Scientist: This site on flavin reductase mixes exposed hydrophobic side chains with lysine and arginines. How can a minibinder cover the greasy parts while accommodating the charges?

Target: MTITAEEFKQGMRMLCGGVTIVTTKHAGQASGLTATAVCSLSAEPPRILACINRGGTTYGMVSQSRRFCVNVLTADQAELASCFAGMLRIGTEDRFNYGEWTRLTTGSPVLEDALASFDCTVSSIMDTGSHAIIIGDIVEVQVSPGGDPLLYMDGQFSTRGPIPDNGAGKGGARSSSAA

Starting binder: YYDLFDDDFDDEDIDPKEYLSFLAKNPRADFFFFPADFDFDGEGDDDPAVRASRRAHYAARREALEAYRAYKRRR

Co-folded model of the target and the binder:
Amino acid sequence: MTITAEEFKQGMRMLCGGVTIVTTKHAGQASGLTATAVCSLSAEPPRILACINRGGTTYGMVSQSRRFCVNVLTADQAELASCFAGMLRIGTEDRFNYGEWTRLTTGSPVLEDALASFDCTVSSIMDTGSHAIIIGDIVEVQVSPGGDPLLYMDGQFSTRGPIPDNGAGKGGARSSSAA
Amino acid sequence: YYDLFDDDFDDEDIDPKEYLSFLAKNPRADFFFFPADFDFDGEGDDDPAVRASRRAHYAARREALEAYRAYKRRR
């Protein structure tokens, strides 16, 4: 028994994700894509993973270059996120005309003002259906202080906000009833 | 005035920077509802799951373009 595409979308819209751009470089050409399916994997060894579509240029280049960078976006980088999601009809390398890019250890493009960047060598690639899980050994980290994260939830870009009242006194509201 | 979109855009009124700004401020499309890569400007792939994912992405992009055209028409 399998859920419908509509059921899947409804659920996934509620799973808030930090927005990233996964980048790589091979044979003098750069590629990158916007991704939210990124998470830490382990601290020892230091590893991160990203799930990326096998049908795009970036997957092919990561498979060849064996390196990539995960660039965590700030709240003011939604335009960049849309560009690297393929919303403009331009070649993947031309997307790098948006944003300011440098490099770290691997030579993968690193977004200069990202909230954080994880420069990685590929540890393994697990092909699944439409997507592959790319596991990276993190070889360098760059952090830019002071930014707020770009989040994606319910089809919308957003950022963090204060947590309302931290649960002061509400935990046992109706437990006083004598049973 | 020309834009660089090559799908079914009416390119007379589209500026790429305005379009990206519109998308950032007007979350009309579900273009990130799968937590994965949306870069589909690469080479073809015969895997049915990849083709289905690409088709879903192109549908989302078309919806976003149509929302932008409607927004521009109201201005």
């Amino acid at each position: 028994m399998t859920i419908t595409a509509e059921e899947f979308k409804q659920g996934m819209r509620m799973l808030c994700g930090g927005v990233t751009i996964v980048t790589t470089k091979h044979a003098g050409q750069a590629s990158g894509l916007t991704a939210t399916a990124v998470c830490s994997l382990s601290a020892e060894p230091p590893r991160i993973l990203a799930c990326i579509n096998r049908g795009g240029t970036t997957y092919g280049m990561v498979s060849q270059s064996r390196r990539f960078c995960v660039n965590v976006l700030t709240a003011d980088q939604a335009e960049l996120a849309s560009c690297f999601a393929g919303m403009l009809r331009i070649g993947t390398e031309d997307r790098f005309n948006y944003g300011e890019w440098t490099r770290l250890t691997t030579g993968s493009p690193v977004l200069e003002d990202a909230l954080a960047s994880f420069d990685c060598t590929v540890s393994s690639i697990m092909d699944t259906g439409s997507h592959a899980i790319i596991i990276g050994d993190i070889v360098e980290v760059q952090v830019s202080p002071g930014g707020d994260p770009l989040l994606y939830m319910d089809g919308q870009f957003s950022t963090r906000g204060p947590i309302p009242d931290n649960g002061a006194g509400k935990g046992g509201a109706r437990s006083s009833s004598a049973a | 005035y020309y834009d660089l979109f090559d799908d079914d855009f009416d390119d007379e009124d589209i500026d790429p920077k305005e379009y990206l700004s519109f998308l950032a401020k007007n979350p009309r499309a579900d273009f990130f509802f799968f937590p994965a890569d949306f870069d589909f400007d690469g080479e073809g792939d015969d895997d049915p799951a990849v083709r289905a994912s690409r088709r879903a992405h192109y549908a989302a992009r078309r919806e976003a373009l149509e929302a932008y055209r409607a927004y521009k028409r109201r201005r």

Colleague: We can compare each mutant with the running best, keeping its mutations only if it improves on that design. All structures and binding effects here are predicted, not measured.

Scientist: What does Pro27Lys/Phe32Tyr do? In the binder's central loop, Pro27 touches target Gln156, and Phe32 lies against target Thr34, Ala85, Tyr152 and Phe157.

Colleague: Predicted affinity is about unchanged. Lys27 keeps the Gln156 contact, while Tyr32 gains a hydrogen bond to target Ser82 and loses Thr34, perhaps an even trade.

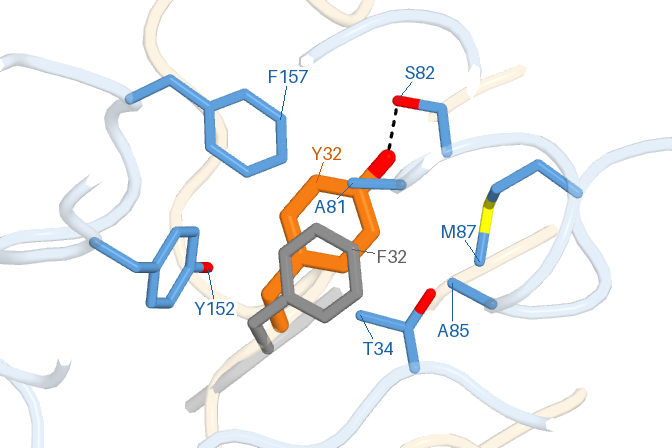
Phe32Tyr near target Ser82 and Tyr152, with the old side chain gray, the new one orange and target residues blue. Each close-up shows one of several predicted models, with close polar atoms joined by dashes; only those that persist from model to model count as bonds in the text.

Scientist: And Tyr19Phe/Leu23Arg/Gly42Tyr/Arg61Lys? Helical Tyr19, Leu23 and Arg61 border target Met87, Arg61 hydrogen-bonds to the target's Gly86 backbone, and Gly42 grazes target Thr57.

Colleague: It comes out far behind in the prediction, with no reliable binding arrangement. A charge replacing leucine beside Met87 may be costly, but that mutation is not isolated.

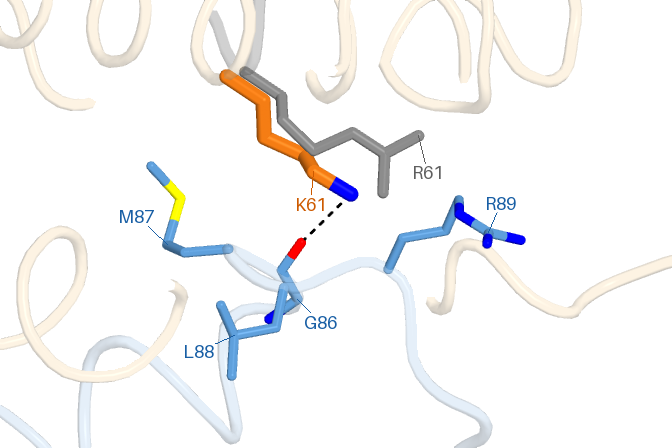
Arg61Lys beside target Gly86, Met87 and Arg89.

Scientist: What about Leu23Ile/Asp45Ser/Tyr58Arg? Leu23 rests on target Ser82 and Met87, Asp45 brushes Gly55, and Tyr58 has no steady partner.

Colleague: The predicted effect is neutral. Ile23 touches the same pair, suggesting that another aliphatic side chain can serve there.

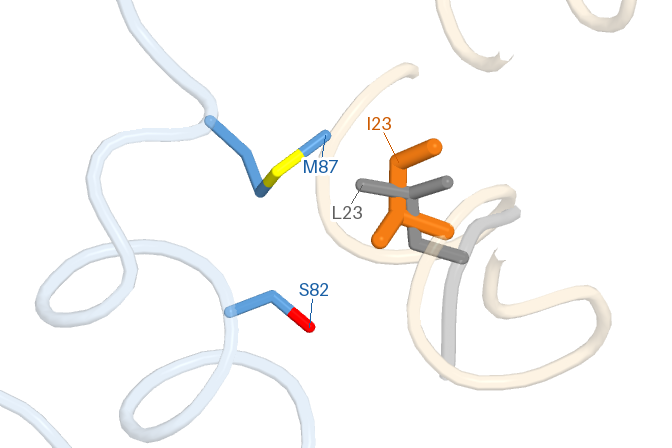
Leu23Ile with target Ser82 and Met87.

Scientist: And Leu20Phe/Ala36Tyr? Leu20, in the first helix, sits among target Glu79, Ser82, Cys83, Leu88 and Tyr98; loop residue Ala36 touches target His131.

Colleague: Predicted affinity increases, making this the running best. Phe20 keeps those neighbours and reaches target Ile90, while Tyr36 makes a backbone hydrogen bond to His131. Binder Asp11 and Ile14 also settle against target Leu88. The larger ring plausibly fills this patch better, though either mutation could be responsible.

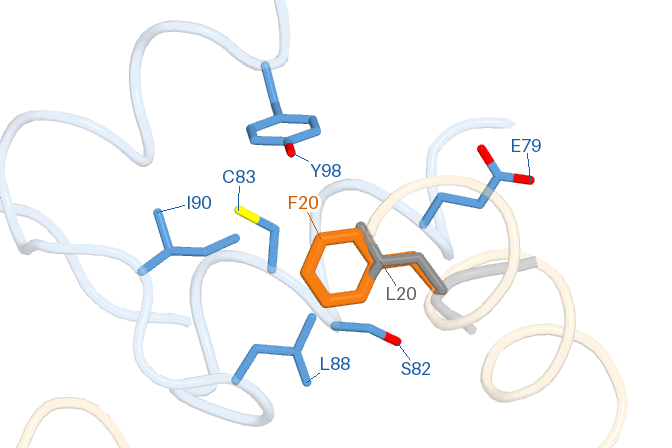
Leu20Phe among target Cys83, Leu88, Ile90 and Tyr98.

Scientist: How does Ser21Ala/Gly44Phe fare? Helical Ser21 only skims target Glu79, as loop residue Gly44 does target Gly55.

Colleague: The predicted effect is strongly negative, leaving no dependable complex. Glycine permits backbone shapes that phenylalanine resists, so the loop may be distorted.

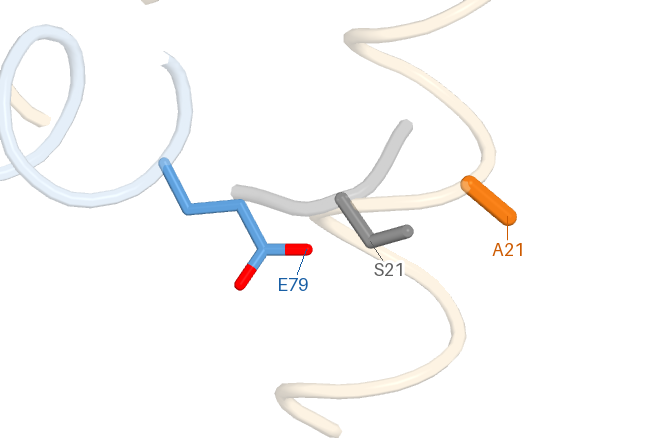
Ser21Ala near target Glu79, with the mutant overlaid on the earlier pose.

Scientist: And Pro16Ser/Phe34Met? Pro16, in the first helix, contacts target Leu88, Ile90 and Tyr98; Phe34 just reaches target Met12.

Colleague: Predicted affinity decreases. Ser16 hydrogen-bonds to Tyr98 and Met34 meets target Phe8, but these gains may not repay the loss of proline's nonpolar packing.

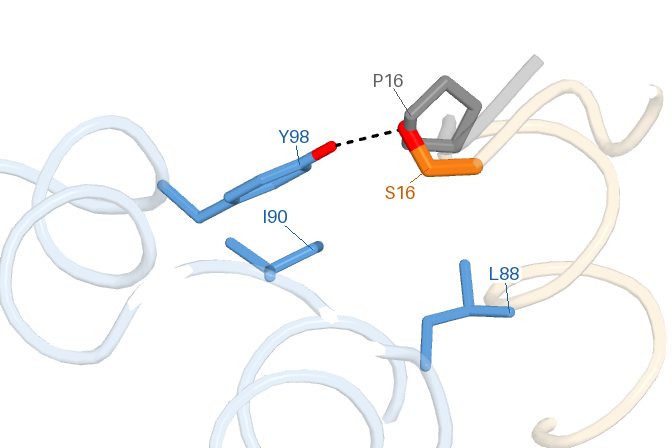
Pro16Ser with target Leu88, Ile90 and Tyr98.

Scientist: What of Phe20Leu/Ala29Tyr/Phe33Pro/Pro35Asn? Phe20 occupies the target's Leu88 patch. In the loop, Ala29 grazes target Tyr152, Phe33 contacts Thr34, Thr36, Tyr152 and Phe157, and Pro35 touches Phe8.

Colleague: It comes out level in the prediction. Leu20 loses target Ile90 and Pro33 has no steady contact, while Asn35 gains target Ala37 and a backbone hydrogen bond to His131, possibly compensating. The running best keeps Phe20.

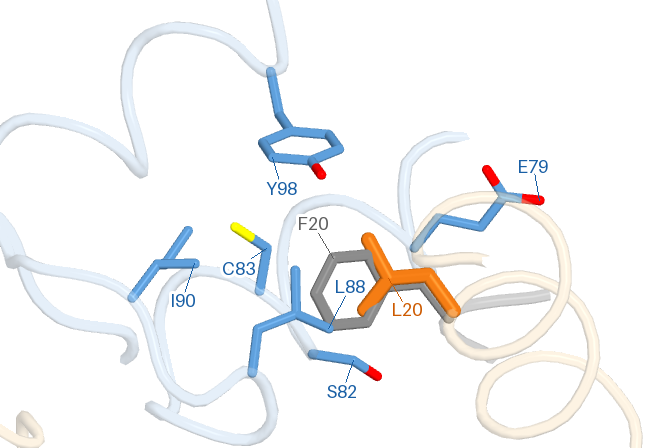
Phe20Leu among target Leu88, Ile90 and Tyr98.

Scientist: And Asp11Asn/Phe20Gln/Asp37Leu? Asp11 touches target Leu88 and hydrogen-bonds to Arg89's backbone, Phe20 covers the adjoining patch, and Asp37 brushes target Leu33 and Asn53.

Colleague: Predicted affinity decreases sharply, and the binder cannot be placed reliably. A polar amide in Phe20's largely hydrophobic seat is one plausible cause.

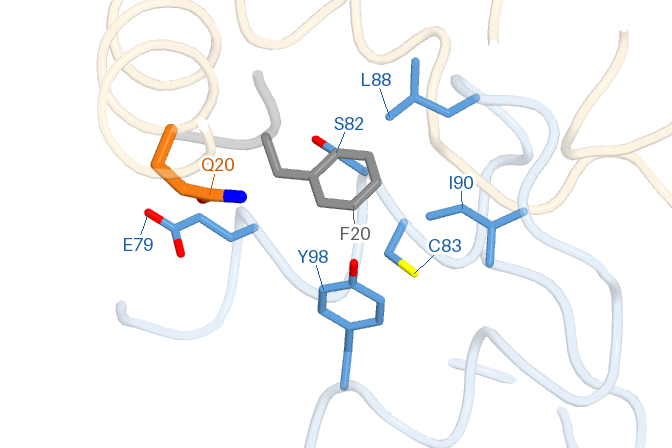
Phe20Gln near target Cys83, Leu88 and Tyr98, overlaid on the earlier pose.

Scientist: What about Phe40Arg/Ala49His/Val50Leu/His57Leu? Phe40 lies on target Gly55. In the second helix, Ala49 and Val50 touch target Ser130, and His57 skims Ala85 through Met87.

Colleague: This mutant comes out behind in the prediction. Leu50 adds contacts with target Arg54 and Gly55, but binder Phe9 and Asp11 lose hydrogen bonds to target Arg89. Arg40 now approaches that arginine, so repulsion may contribute.

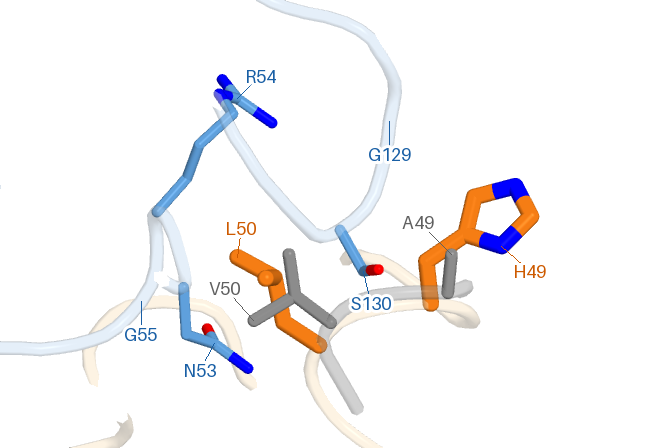
Val50Leu/Ala49His near target Arg54, Gly55 and Ser130.

Scientist: And the loop mutations Asp11Ser/Phe38Met/Asp47Gly? Asp11 holds target Leu88 and Arg89, Phe38 grazes Thr34 and Ala85, and Asp47 forms a salt bridge with target Arg54.

Colleague: The predicted effect is negative. Met38 finds target Asn53, but Ser11 and Gly47 lack steady partners. Removing two acids beside arginines probably costs more than methionine returns.

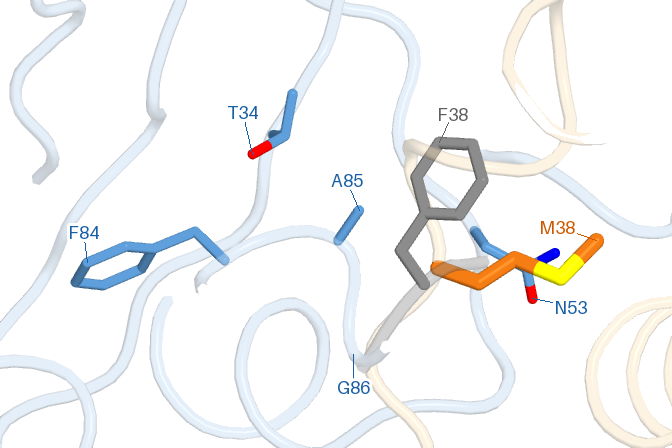
Phe38Met with target Thr34, Asn53 and Ala85.

Scientist: How about Phe38Gly/Gly44Phe/Ser53Asp? Phe38 has those same light contacts, Gly44 skims target Gly55, and helical Ser53 hydrogen-bonds to target Asn53.

Colleague: It falls far behind in the prediction, without a trustworthy pose. Both mutants containing Gly44Phe behave this way, which casts suspicion on it without isolating it.

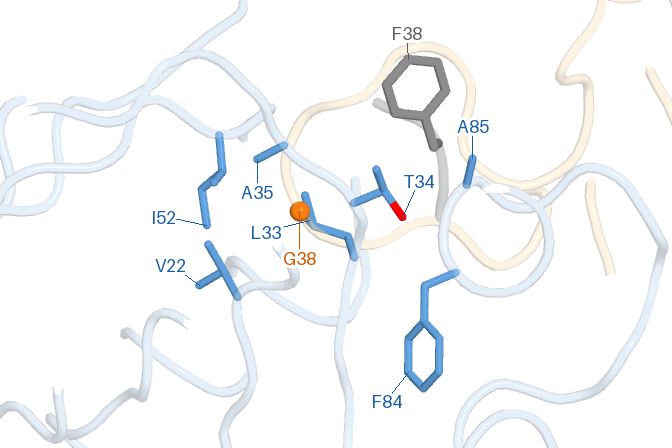
Phe38Gly near target Thr34 and Ala85, overlaid on the earlier pose.

Scientist: And Phe33Ile/Phe40Trp/Asp45Glu/Ala64Val? Phe33's target partners include Tyr152 and Phe157, Phe40 touches Gly55, Asp45 pairs with target Arg54, and helical Ala64 brushes Met87.

Colleague: Predicted affinity decreases. Ile33 touches target Lys9 instead, and the other new residues make no steady contact. Glutamate keeps the charge yet loses the salt bridge, suggesting that length matters too.

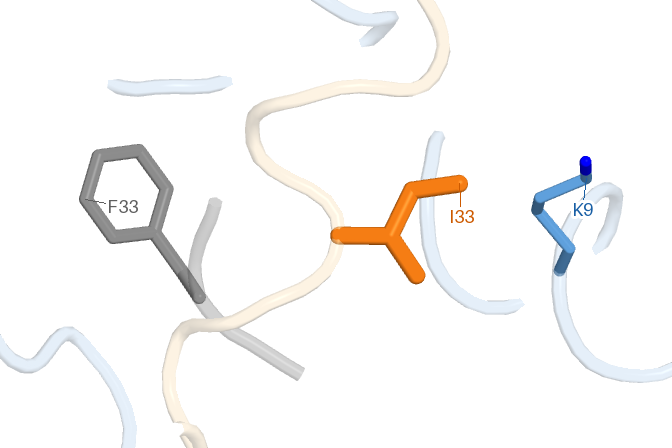
Phe33Ile beside target Lys9, with the old binder overlaid on the new pose.

Scientist: What does Ala24Arg/Asp30Ile/Phe34Leu/Phe40Tyr do? Asp30 forms a salt bridge with target Arg13 and Phe40 touches Gly55. Ala24 grazes target Ala78 and Phe157, and Phe34 grazes Met12.

Colleague: The predicted effect is heavily negative, and no convincing complex emerges. Losing the acid or crowding position 24 could explain it, but there are no contacts to judge by.

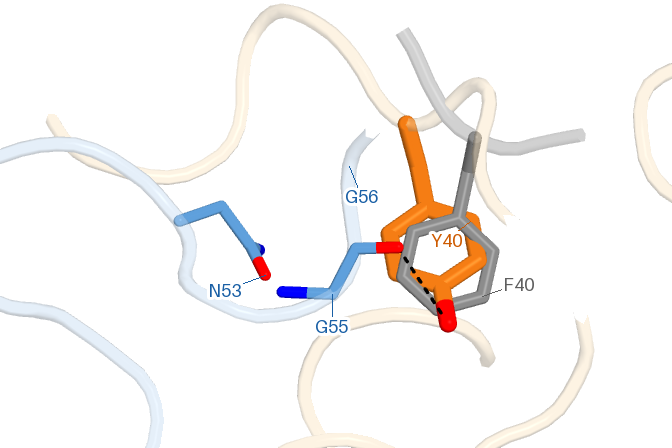
Phe40Tyr with target Asn53, Gly55 and Gly56.

Scientist: And Ser21Ala/Arg28Pro/Ala60Ile? Ser21 skims target Glu79, loop residue Arg28 skims target Gly155, and Ala60, in the second helix, has no steady partner.

Colleague: It comes out ahead in the prediction and becomes the running best. Ala21 rests against Glu79, Pro28 makes a backbone hydrogen bond to target Tyr152, and Ile60 just reaches target Met87. Proline may stiffen the loop in a useful shape and alanine favors helices, though their shares are unknown. Ser21Ala now looks an unlikely cause of its earlier setback with Gly44Phe.

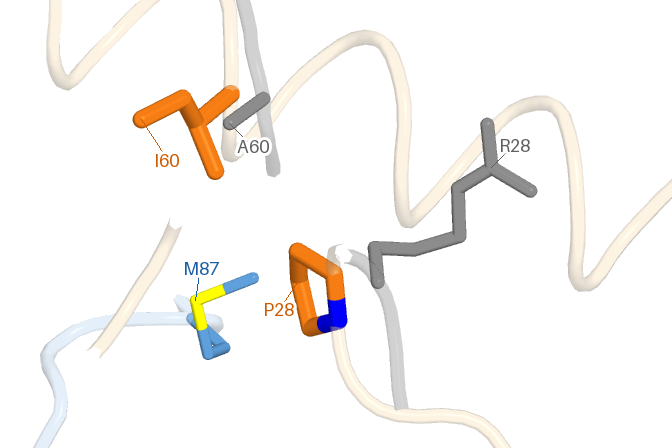
Arg28Pro/Ala60Ile, with target Met87 drawn.

Scientist: What about Asp30Asn/Phe38Thr? Asp30 now forms salt bridges with target Lys9 and Arg13, while Phe38 brushes target Ala85 and Gly86.

Colleague: Predicted affinity holds about steady. Asn30 still touches Lys9 and hydrogen-bonds to Arg13, so a neutral polar partner may suffice. Thr38 makes no lasting contact.

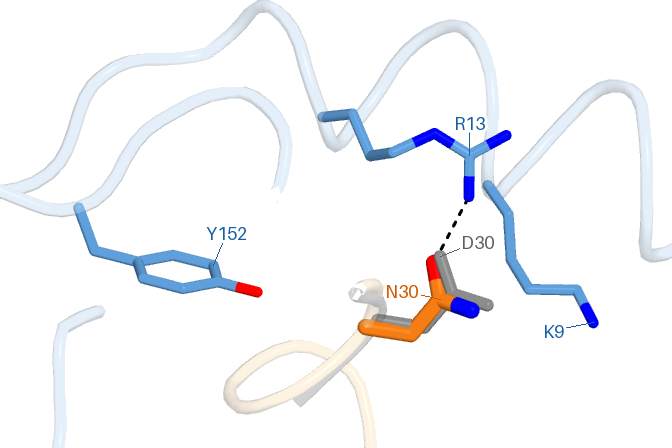
Asp30Asn with target Lys9, Arg13 and Tyr152.

Scientist: And Asp37Lys/Phe38Met/Glu43Val? These loop residues touch the target lightly, around Leu33, Ala85 and Gly55 respectively.

Colleague: The prediction shows little change, so the running best stands. Met38 settles on target Gly86, while Lys37 and Val43 remain peripheral, which may explain the tolerance.

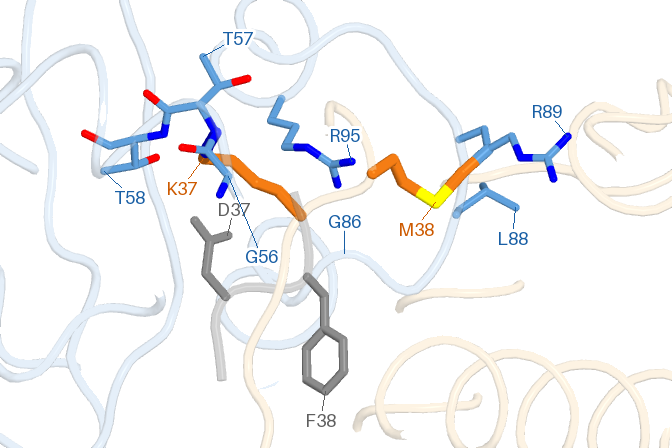
Asp37Lys/Phe38Met near target Thr58 and Gly86, with the old binder overlaid on the new pose.

Scientist: How does Ala29Pro/Phe31Ala/Pro35Gly/Phe40Glu fare? Ala29 and Phe31 make backbone hydrogen bonds to target Tyr152, and Phe31 also covers Ala85 and Met87. Pro35 grazes target Thr36, Ala37 and Asn53, and Phe40 touches Gly55.

Colleague: The predicted effect is positive, and all four loop mutations are kept. Glu40 forms a salt bridge with target Arg89. Ala31 gives up the ring's packing but keeps its backbone bond to Tyr152; Pro29 loses its own, while binder Asp30 gains one. Gly35 makes only light contacts. Charge pairing at position 40 is a plausible contributor, since mutants with arginine, tryptophan or tyrosine there fall behind, but none isolates it.

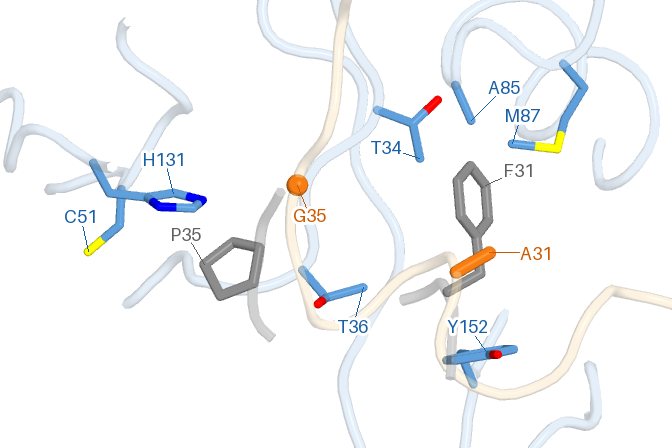
Pro35Gly/Phe31Ala near target Thr34, Ala85, Met87 and Tyr152.

Scientist: Which design is best overall?

Colleague: The one carrying Leu20Phe/Ala36Tyr, Ser21Ala/Arg28Pro/Ala60Ile and Ala29Pro/Phe31Ala/Pro35Gly/Phe40Glu. It comes out far ahead of the start in the prediction, with a confidently modelled interface.

Final binder: YYDLFDDDFDDEDIDPKEYFAFLAKNPPPDAFFFGYDFDEDGEGDDDPAVRASRRAHYAIRREALEAYRAYKRRR

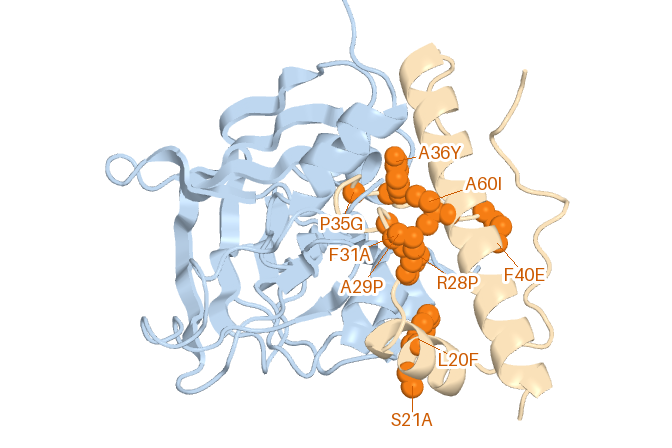
The final complex, with the target pale blue, the binder pale orange and side chains that differ from the start as orange spheres.

Scientist: So what does this target want from a binder?

Colleague: The predictions favor a nonpolar first-helix face over the target's Met87, Leu88 and Ile90 patch, with proline at 16, phenylalanine at 20 (leucine is tolerated) and an aliphatic residue at 23. They favor a proline-rich loop at 27 to 31 that offers its backbone to target Tyr152, with an aromatic ring at 32 alongside.

Around these, they favor acids facing the target's arginines: binder Asp11 and Glu40 at Arg89, Asp39 at Arg95, Asp45 and Asp47 at Arg54, and Asp30, or asparagine, at Arg13. Positions 37, 38 and 43 allow some variety.

Because the mutations come in groups, the warnings are inferences: avoid polar replacements at 16, 20 and 23, positive charge at 40, bulk at Gly44, and stripping the acids at 11 and 47.